# Editing a nanobody against a Dickeya stress-response protein

The target is the stress-response A/B barrel domain-containing protein from Dickeya.

Target sequence: MLFTFKNPYNWSSPAALEAEEITRSHPLHISEIRGWGCGRNITDRAVAADFVVLGMFDTQQDVAAYLVHSNHQVGVEKWKAIAEWNVVDIDLNSDLSHTYGLLRSLGMAGNNCLEVVGD

Starting nanobody, numbered sequentially along the chain: QVQLQESGGGLVQAGGSLRLSCTASGRTDGINRMGWFRQAPGKDREFVAAIAWDDGGTDNAGSVKGRFTISRDNAKNTVYLQMNSLKPEDTAVYYCAALVRDPGLPWFIETYWGQGTQVTVSS

Co-folded model of the target and the binder:
Amino acid sequence: MLFTFKNPYNWSSPAALEAEEITRSHPLHISEIRGWGCGRNITDRAVAADFVVLGMFDTQQDVAAYLVHSNHQVGVEKWKAIAEWNVVDIDLNSDLSHTYGLLRSLGMAGNNCLEVVGD
Amino acid sequence: QVQLQESGGGLVQAGGSLRLSCTASGRTDGINRMGWFRQAPGKDREFVAAIAWDDGGTDNAGSVKGRFTISRDNAKNTVYLQMNSLKPEDTAVYYCAALVRDPGLPWFIETYWGQGTQVTVSS
Repeated sequence: MLFTFKNPYNWSSPAALEAEEITRSHPLHISEIRGWGCGRNITDRAVAADFVVLGMFDTQQDVAAYLVHSNHQVGVEKWKAIAEWNVVDIDLNSDLSHTYGLLRSLGMAGNNCLEVVGD
Repeated sequence: QVQLQESGGGLVQAGGSLRLSCTASGRTDGINRMGWFRQAPGKDREFVAAIAWDDGGTDNAGSVKGRFTISRDNAKNTVYLQMNSLKPEDTAVYYCAALVRDPGLPWFIETYWGQGTQVTVSS
């Protein structure tokens, strides 16, 4: 997922810090999450989003359960107030040669669904 | 890369106590957090409690606050769940979880699970 702040929000906003903390804590509360990474944008490029989230799941059913999970929905409501976002969901099994090799180095095996941020 | 073994489950009367243990083995140097989830029959797996491996900060589900206490022994790679004032609704399979930083990508967290231990609280 890629998040872009709405005006006047930025990383100095208390609401942005709260949304980030909730999102970073999702793996503690959502058992369907198998892998999780987050990061703030570090450049000032005009096309750059402000925050990225990378989630890994075993099945599409686990993604569906994550999407409706109450802990995830708290994060959605916090981000909805301050940002717009885009998402892509990919099947790591259909993209095996290069992406799987990288994510296998992460210790992730089997059938996985990955939220990959697209531009 | 990380294996988790739970112990300490069993049958207990309402109002009683149990202590669960979970020991991590394998590549344990990347452990960020450990904790407990539970799954009652016909329900989804739910968060119970977690402890941060670095500073010992704890987080507990509202339904168990004041009754359950999570603790750790970093030297033994072990997390404990002290369950007091047990209720029939606490009956579930309890799963240990570990959030572990990938050694190649330390910004990425992977979740490992134990096989679960049954806790049954009779009325």

All structures and binding changes here are computed predictions rather than measurements.

1. The edit F108→Y changes a CDR3 ring that rests on target strand residues G35, W36, L54 and M56. The predicted consequence for binding is a loss, so the starting design remains the parent, the best design so far. The mutant cannot be placed reliably on the target, perhaps because the added hydroxyl suits this nonpolar patch poorly.

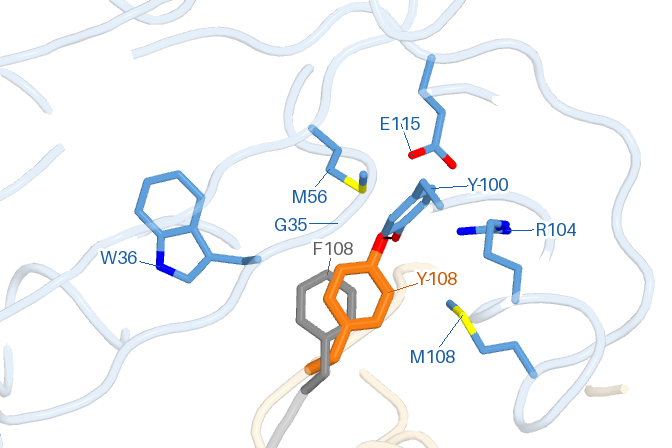
F108→Y, with the old side chain gray, the new one orange and target residues, including G35, W36 and M56, blue. Only one of the repeated predictions is pictured each time, with dashes for its possible hydrogen bonds; the discussion ignores those that don't recur across predictions.

2. I109→V shortens a CDR3 residue whose backbone hydrogen-bonds to that of target W36. When binding is modelled, the result is a gain, and this mutant becomes the parent. Valine keeps the bond and also packs against W36, suggesting that the smaller branched side chain fits better beside the target strand.

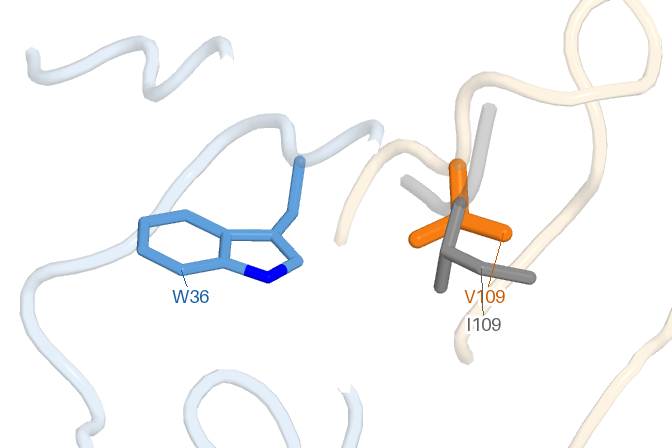
I109→V beside target W36.

3. L105→G removes a CDR3 side chain with no consistent target contact. This yields a binder predicted to grip far less firmly than the parent. No dependable binding position emerges. The contacts do not explain the loss, though glycine may make the loop too flexible.

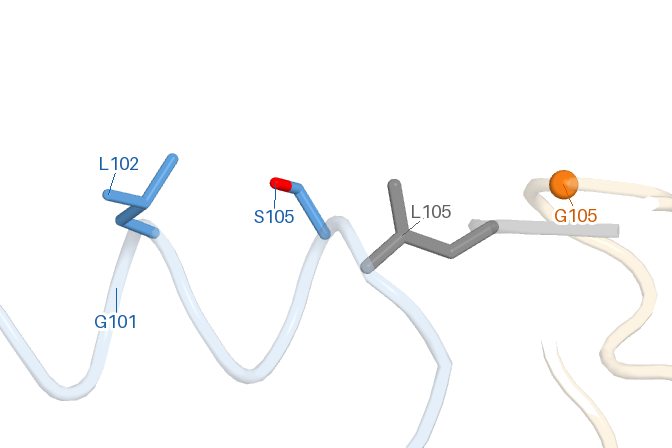
L105→G with target G101, L102 and S105.

4. W107→V replaces a large CDR3 ring lying against target G37 and L54. The edit should make binding much weaker. The mutant's placement is uncertain, and valine is probably too small to cover the surface that tryptophan spans.

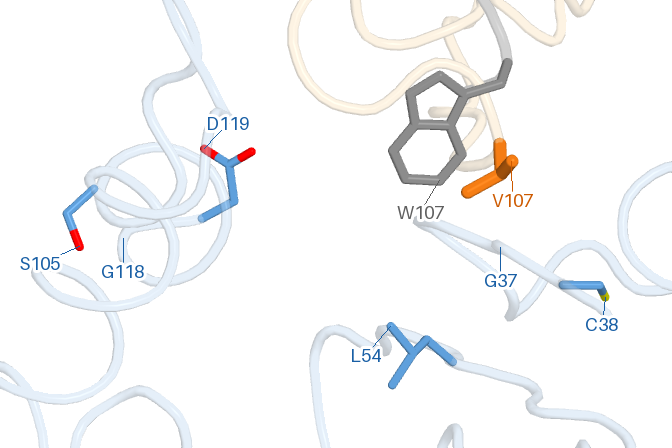
W107→V near target G37, C38 and L54.

5. D59→F + D102→R + F108→H alters a CDR2 hydrogen bond to target H29, a CDR3 salt bridge to target R104, and the ring over target G35, W36 and L54. Built into the parent, these edits greatly loosen predicted binding. No reliable complex results. Losing the hydrogen bond or making the ring more polar could be responsible, but the effects cannot be separated.

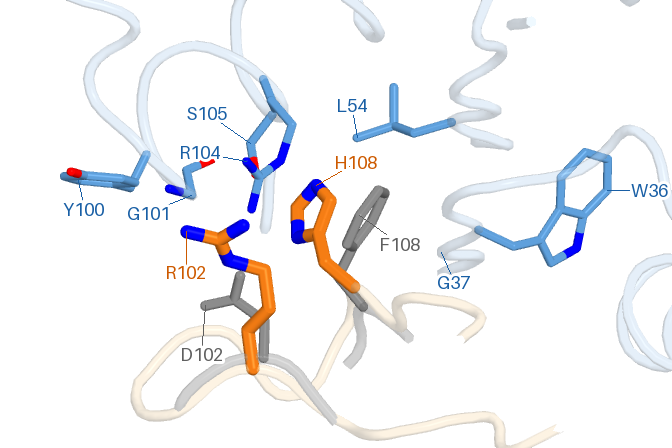
F108→H and D102→R, overlaid on the parent's pose, near target W36, G37, L54 and R104.

6. D59→H changes only the aspartate that hydrogen-bonds to target H29. Its computed effect on complex formation is a loss. The mutant has no clear placement, but a short, negatively charged acceptor plausibly partners the target histidine better than another histidine does.

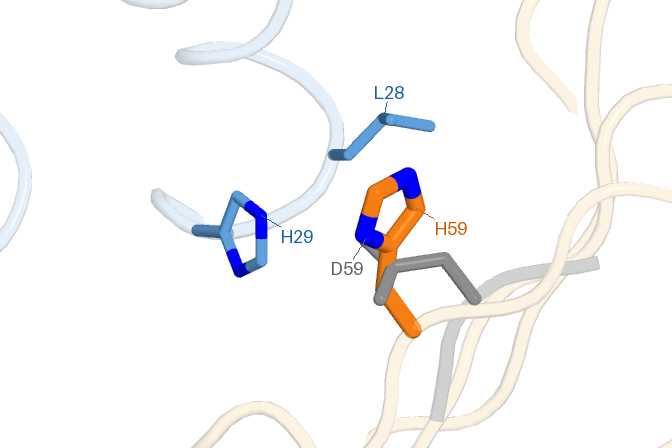
D59→H with target L28 and H29.

7. E110→D shortens a CDR3 side chain that only grazes target R34, G35 and M56. Modelled binding shows a large loss relative to the parent. The complex becomes uncertain even though the charge is retained. Such light contacts do not explain this, although aspartate may favor a different loop shape.

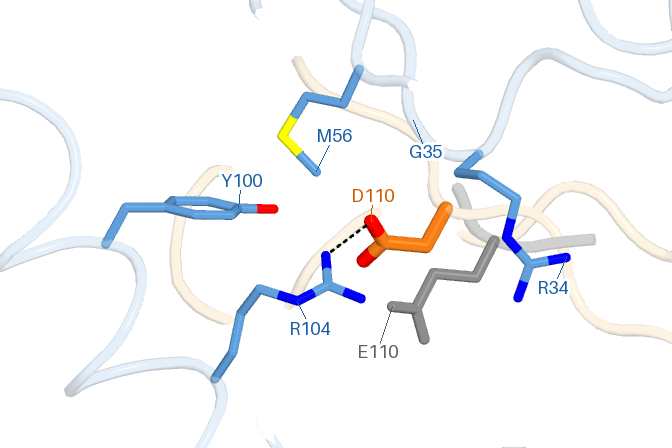
E110→D near target R34, G35 and M56.

8. D102→A removes the CDR3 charge that forms a salt bridge with target R104. The resulting binder is expected to hold the target more firmly, and it becomes the parent. Alanine makes no lasting contact, and the binder shifts on the target. The salt bridge may have been holding it in a less favorable position.

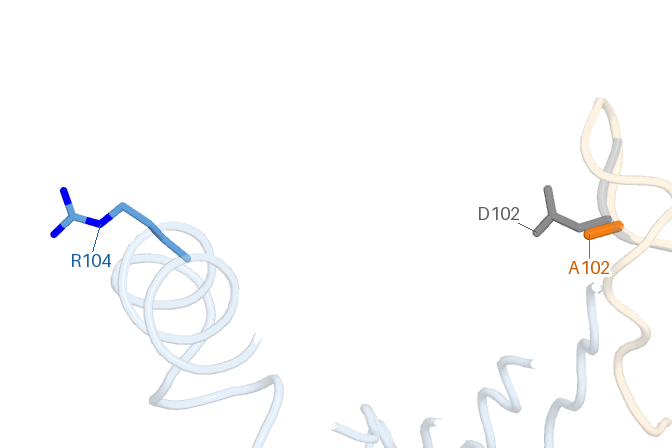
D102→A with target R104.

9. D59→K + F108→Q + V109→T changes the partner of target H29, the ring covering target G35 to G37, L54 and M56, and the valine paired with target W36. Adding these edits should weaken binding greatly. No trustworthy arrangement is found. Polar replacements may spoil the packing, and lysine cannot accept a hydrogen bond as aspartate does, but no single edit can be blamed.

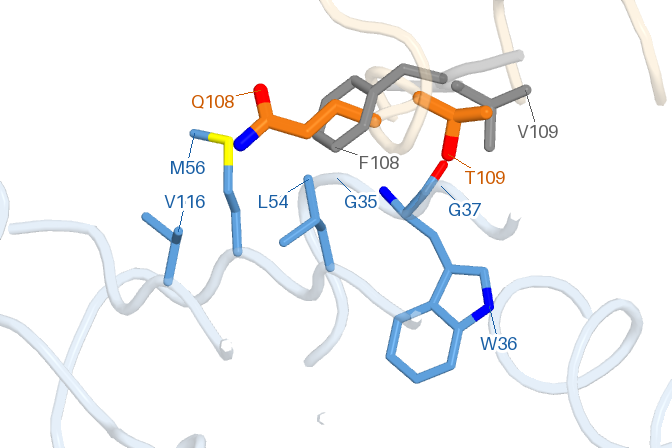
F108→Q and V109→T, overlaid on the parent's pose, with target G35, W36, G37, L54 and M56.

10. T111→I replaces a CDR3 threonine that hydrogen-bonds to the backbone of target I33 and meets target R34 through packing and a backbone bond. Introduced into the parent, it loosens predicted binding. Isoleucine keeps the R34 bond and touches target P27 and G35, but loses the I33 bond. Binder R33 also loses contact with target L28, and binder F37 with target H29 and S31, so the cost may be spread across the interface.

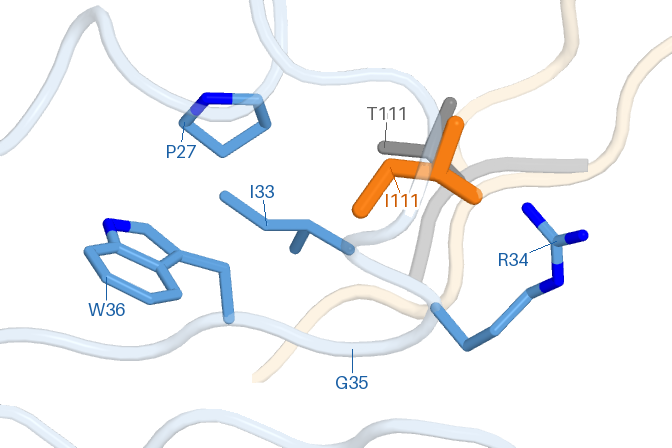
T111→I, with the parent overlaid on the new pose, near target P27, I33, R34 and G35.

11. D59→T + F108→W + V109→H again changes the residues facing target H29, the strand patch around G35 and L54, and W36. The predicted consequence is a large loss. Tryptophan covers the same patch, but threonine scarcely reaches H29. Histidine keeps the backbone bond to W36 without the packing, and binder T111 stops packing against target R34. These losses may add up, and tryptophan's own effect is unknown.

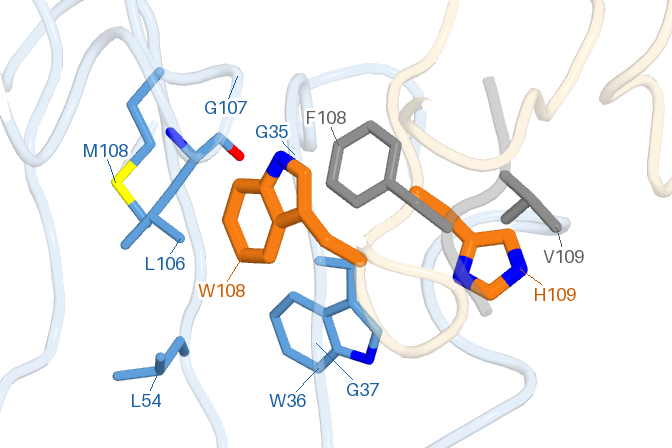
F108→W and V109→H near target G35, W36, G37 and L54.

12. T111→L replaces the threonine bonded to target I33 and R34. With binding modelled against the parent's, the result is a loss. Leucine retains the backbone bond and packing with R34 but has no hydroxyl to offer I33, which probably matters in this parent.

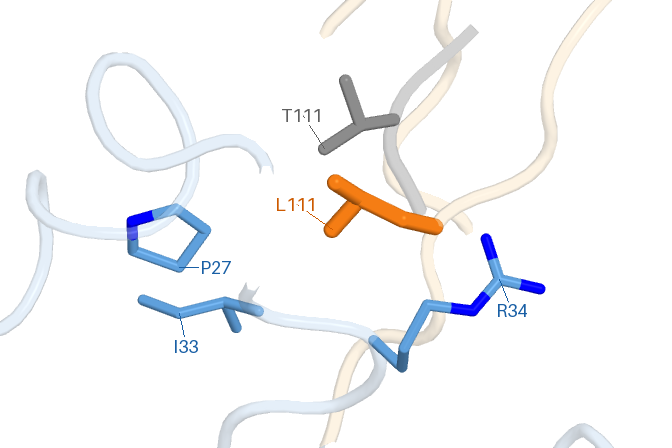
T111→L with target P27, I33 and R34.

13. L99→F enlarges a CDR3 residue sitting against target loop residues P27 and L28. It yields a binder predicted to grip about as firmly, so the parent stays. The ring touches the same residues, while binder F37 and D59 lose contact with target H29, and binder F108 with target G37. Extra bulk seems to bring no net benefit.

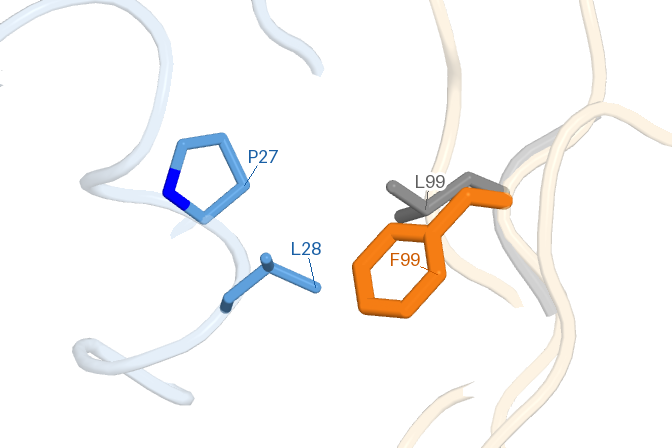
L99→F, with the parent overlaid on the new pose, beside target P27 and L28.

14. D59→L + L99→D + F108→L alters the hydrogen bond to target H29, the packing against target P27 and L28, and the ring on the target strands. Together, these should make binding far weaker. The binder's position is left unresolved. A missing bond, a charge beside nonpolar residues and a lost aromatic surface could each contribute.

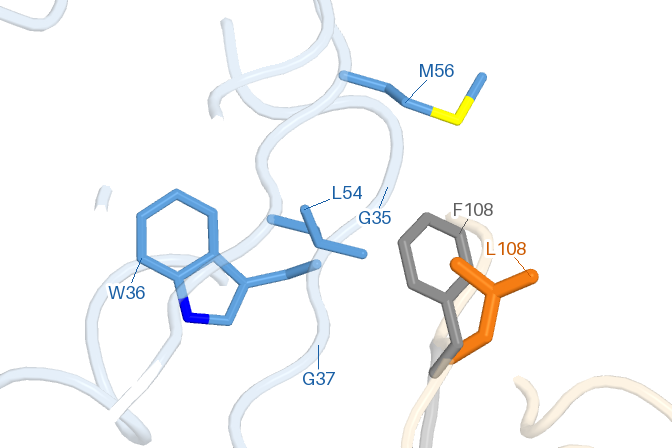
F108→L, overlaid on the parent's pose, with target G35, W36, G37, L54 and M56.

15. A50→N + L99→A + L105→F changes a CDR2 alanine that brushes target L28, the leucine against target P27 and L28, and a leucine without a steady partner. In the parent, the combination tightens predicted binding and is carried forward. N50 packs against L28 and hydrogen-bonds to its backbone, A99 still touches L28, and F105 reaches target L106. Binder F37 gains contact with target I30, and binder V109 with target P27. Shrinking one side chain may let others settle closer, though no edit can be credited alone.

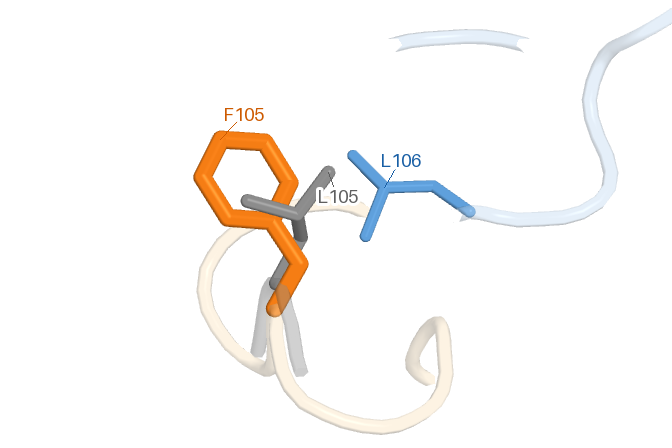
L105→F, with the earlier binder overlaid on the new pose, beside target L106.

16. G30→S adds a small side chain at a CDR1 position with no regular target contact. The computed effect on binding is about nil, and the parent is kept. Serine also finds no partner, which may explain the tolerance, although binder R33 loses contact with target L28.

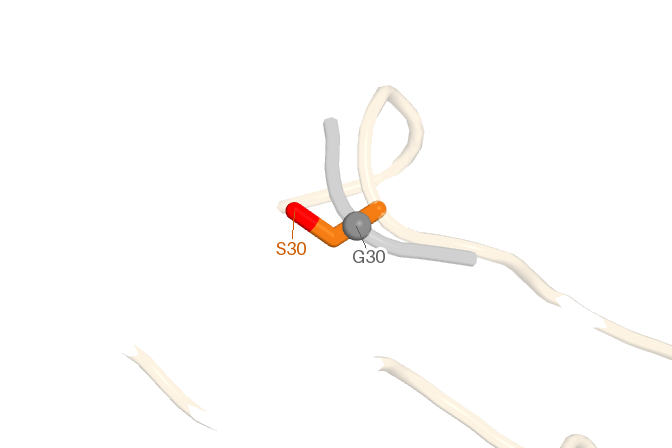
G30→S, with no target residue near enough to draw.

17. R33→K + D55→G + T111→I changes a CDR1 arginine resting on target L28, a CDR2 aspartate with no stable contact, and the threonine bonded to target I33 and R34. Modelled binding shows a gain, making this mutant the parent. K33 still meets L28, and G55 has no steady partner. I111 gives up the I33 bond, keeps its R34 contacts and reaches L28, while binder V109 leaves target P27. Since T111→I alone was unfavorable in an earlier parent, either its surroundings now suit it or the accompanying edits outweigh its cost.

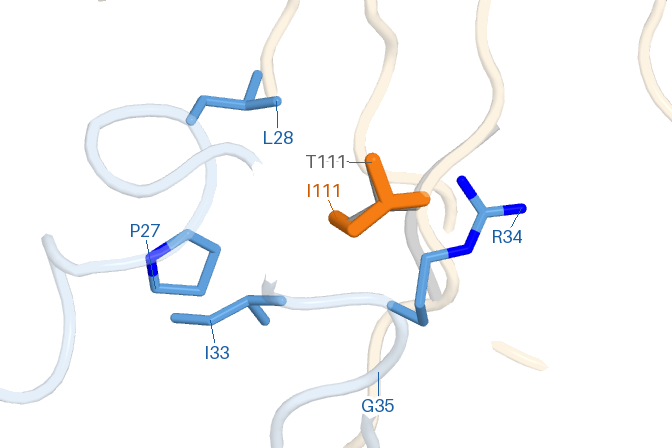
T111→I with target P27, L28, I33, R34 and G35.

Mutant 17 is the best design overall, with a confidently modelled interface and far better predicted binding than the start. It carries R33→K + A50→N + D55→G + L99→A + D102→A + L105→F + I109→V + T111→I.

Final sequence: QVQLQESGGGLVQAGGSLRLSCTASGRTDGINKMGWFRQAPGKDREFVANIAWDGGGTDNAGSVKGRFTISRDNAKNTVYLQMNSLKPEDTAVYYCAAAVRAPGFPWFVEIYWGQGTQVTVSS

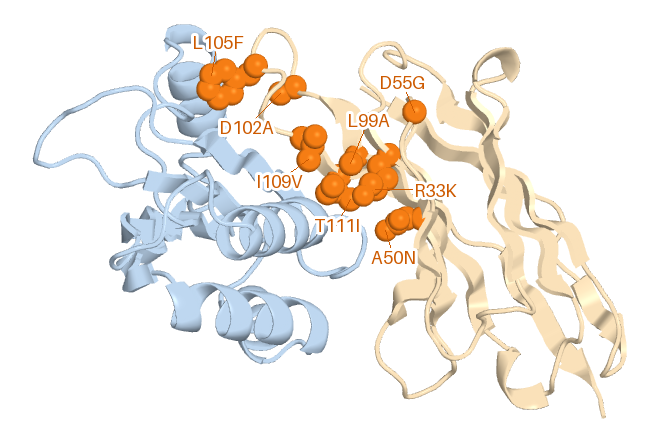
The final complex, with the target pale blue, the binder pale orange and side chains that differ from the start as orange spheres.

On the target's strands, the predictions favor a CDR3 that pairs its backbone with target W36 and R34 through binder positions 109 and 111. They favor the binder's aromatic W107 and F108 over the patch around target G35 to G37, L54 and M56, and compact valine at 109. Position 111 depends on context: threonine beats isoleucine and leucine as single edits, yet isoleucine belongs to the best combination.

On the target loop from L28 to S31, they favor the binder's D59 as a hydrogen-bond partner for target H29, with framework F37, R45, F47 and W113 supplying packing. The best design also surrounds target L28 with K33, N50, A99 and I111, all of which arrived in combinations.

Elsewhere in the binder, the predictions prefer alanine to the salt-bridging aspartate at 102. They argue against histidine at 59, valine at 107 and tyrosine at 108. They also disfavor glycine at 105 and aspartate at 110, even though the original residues there hardly touch the target.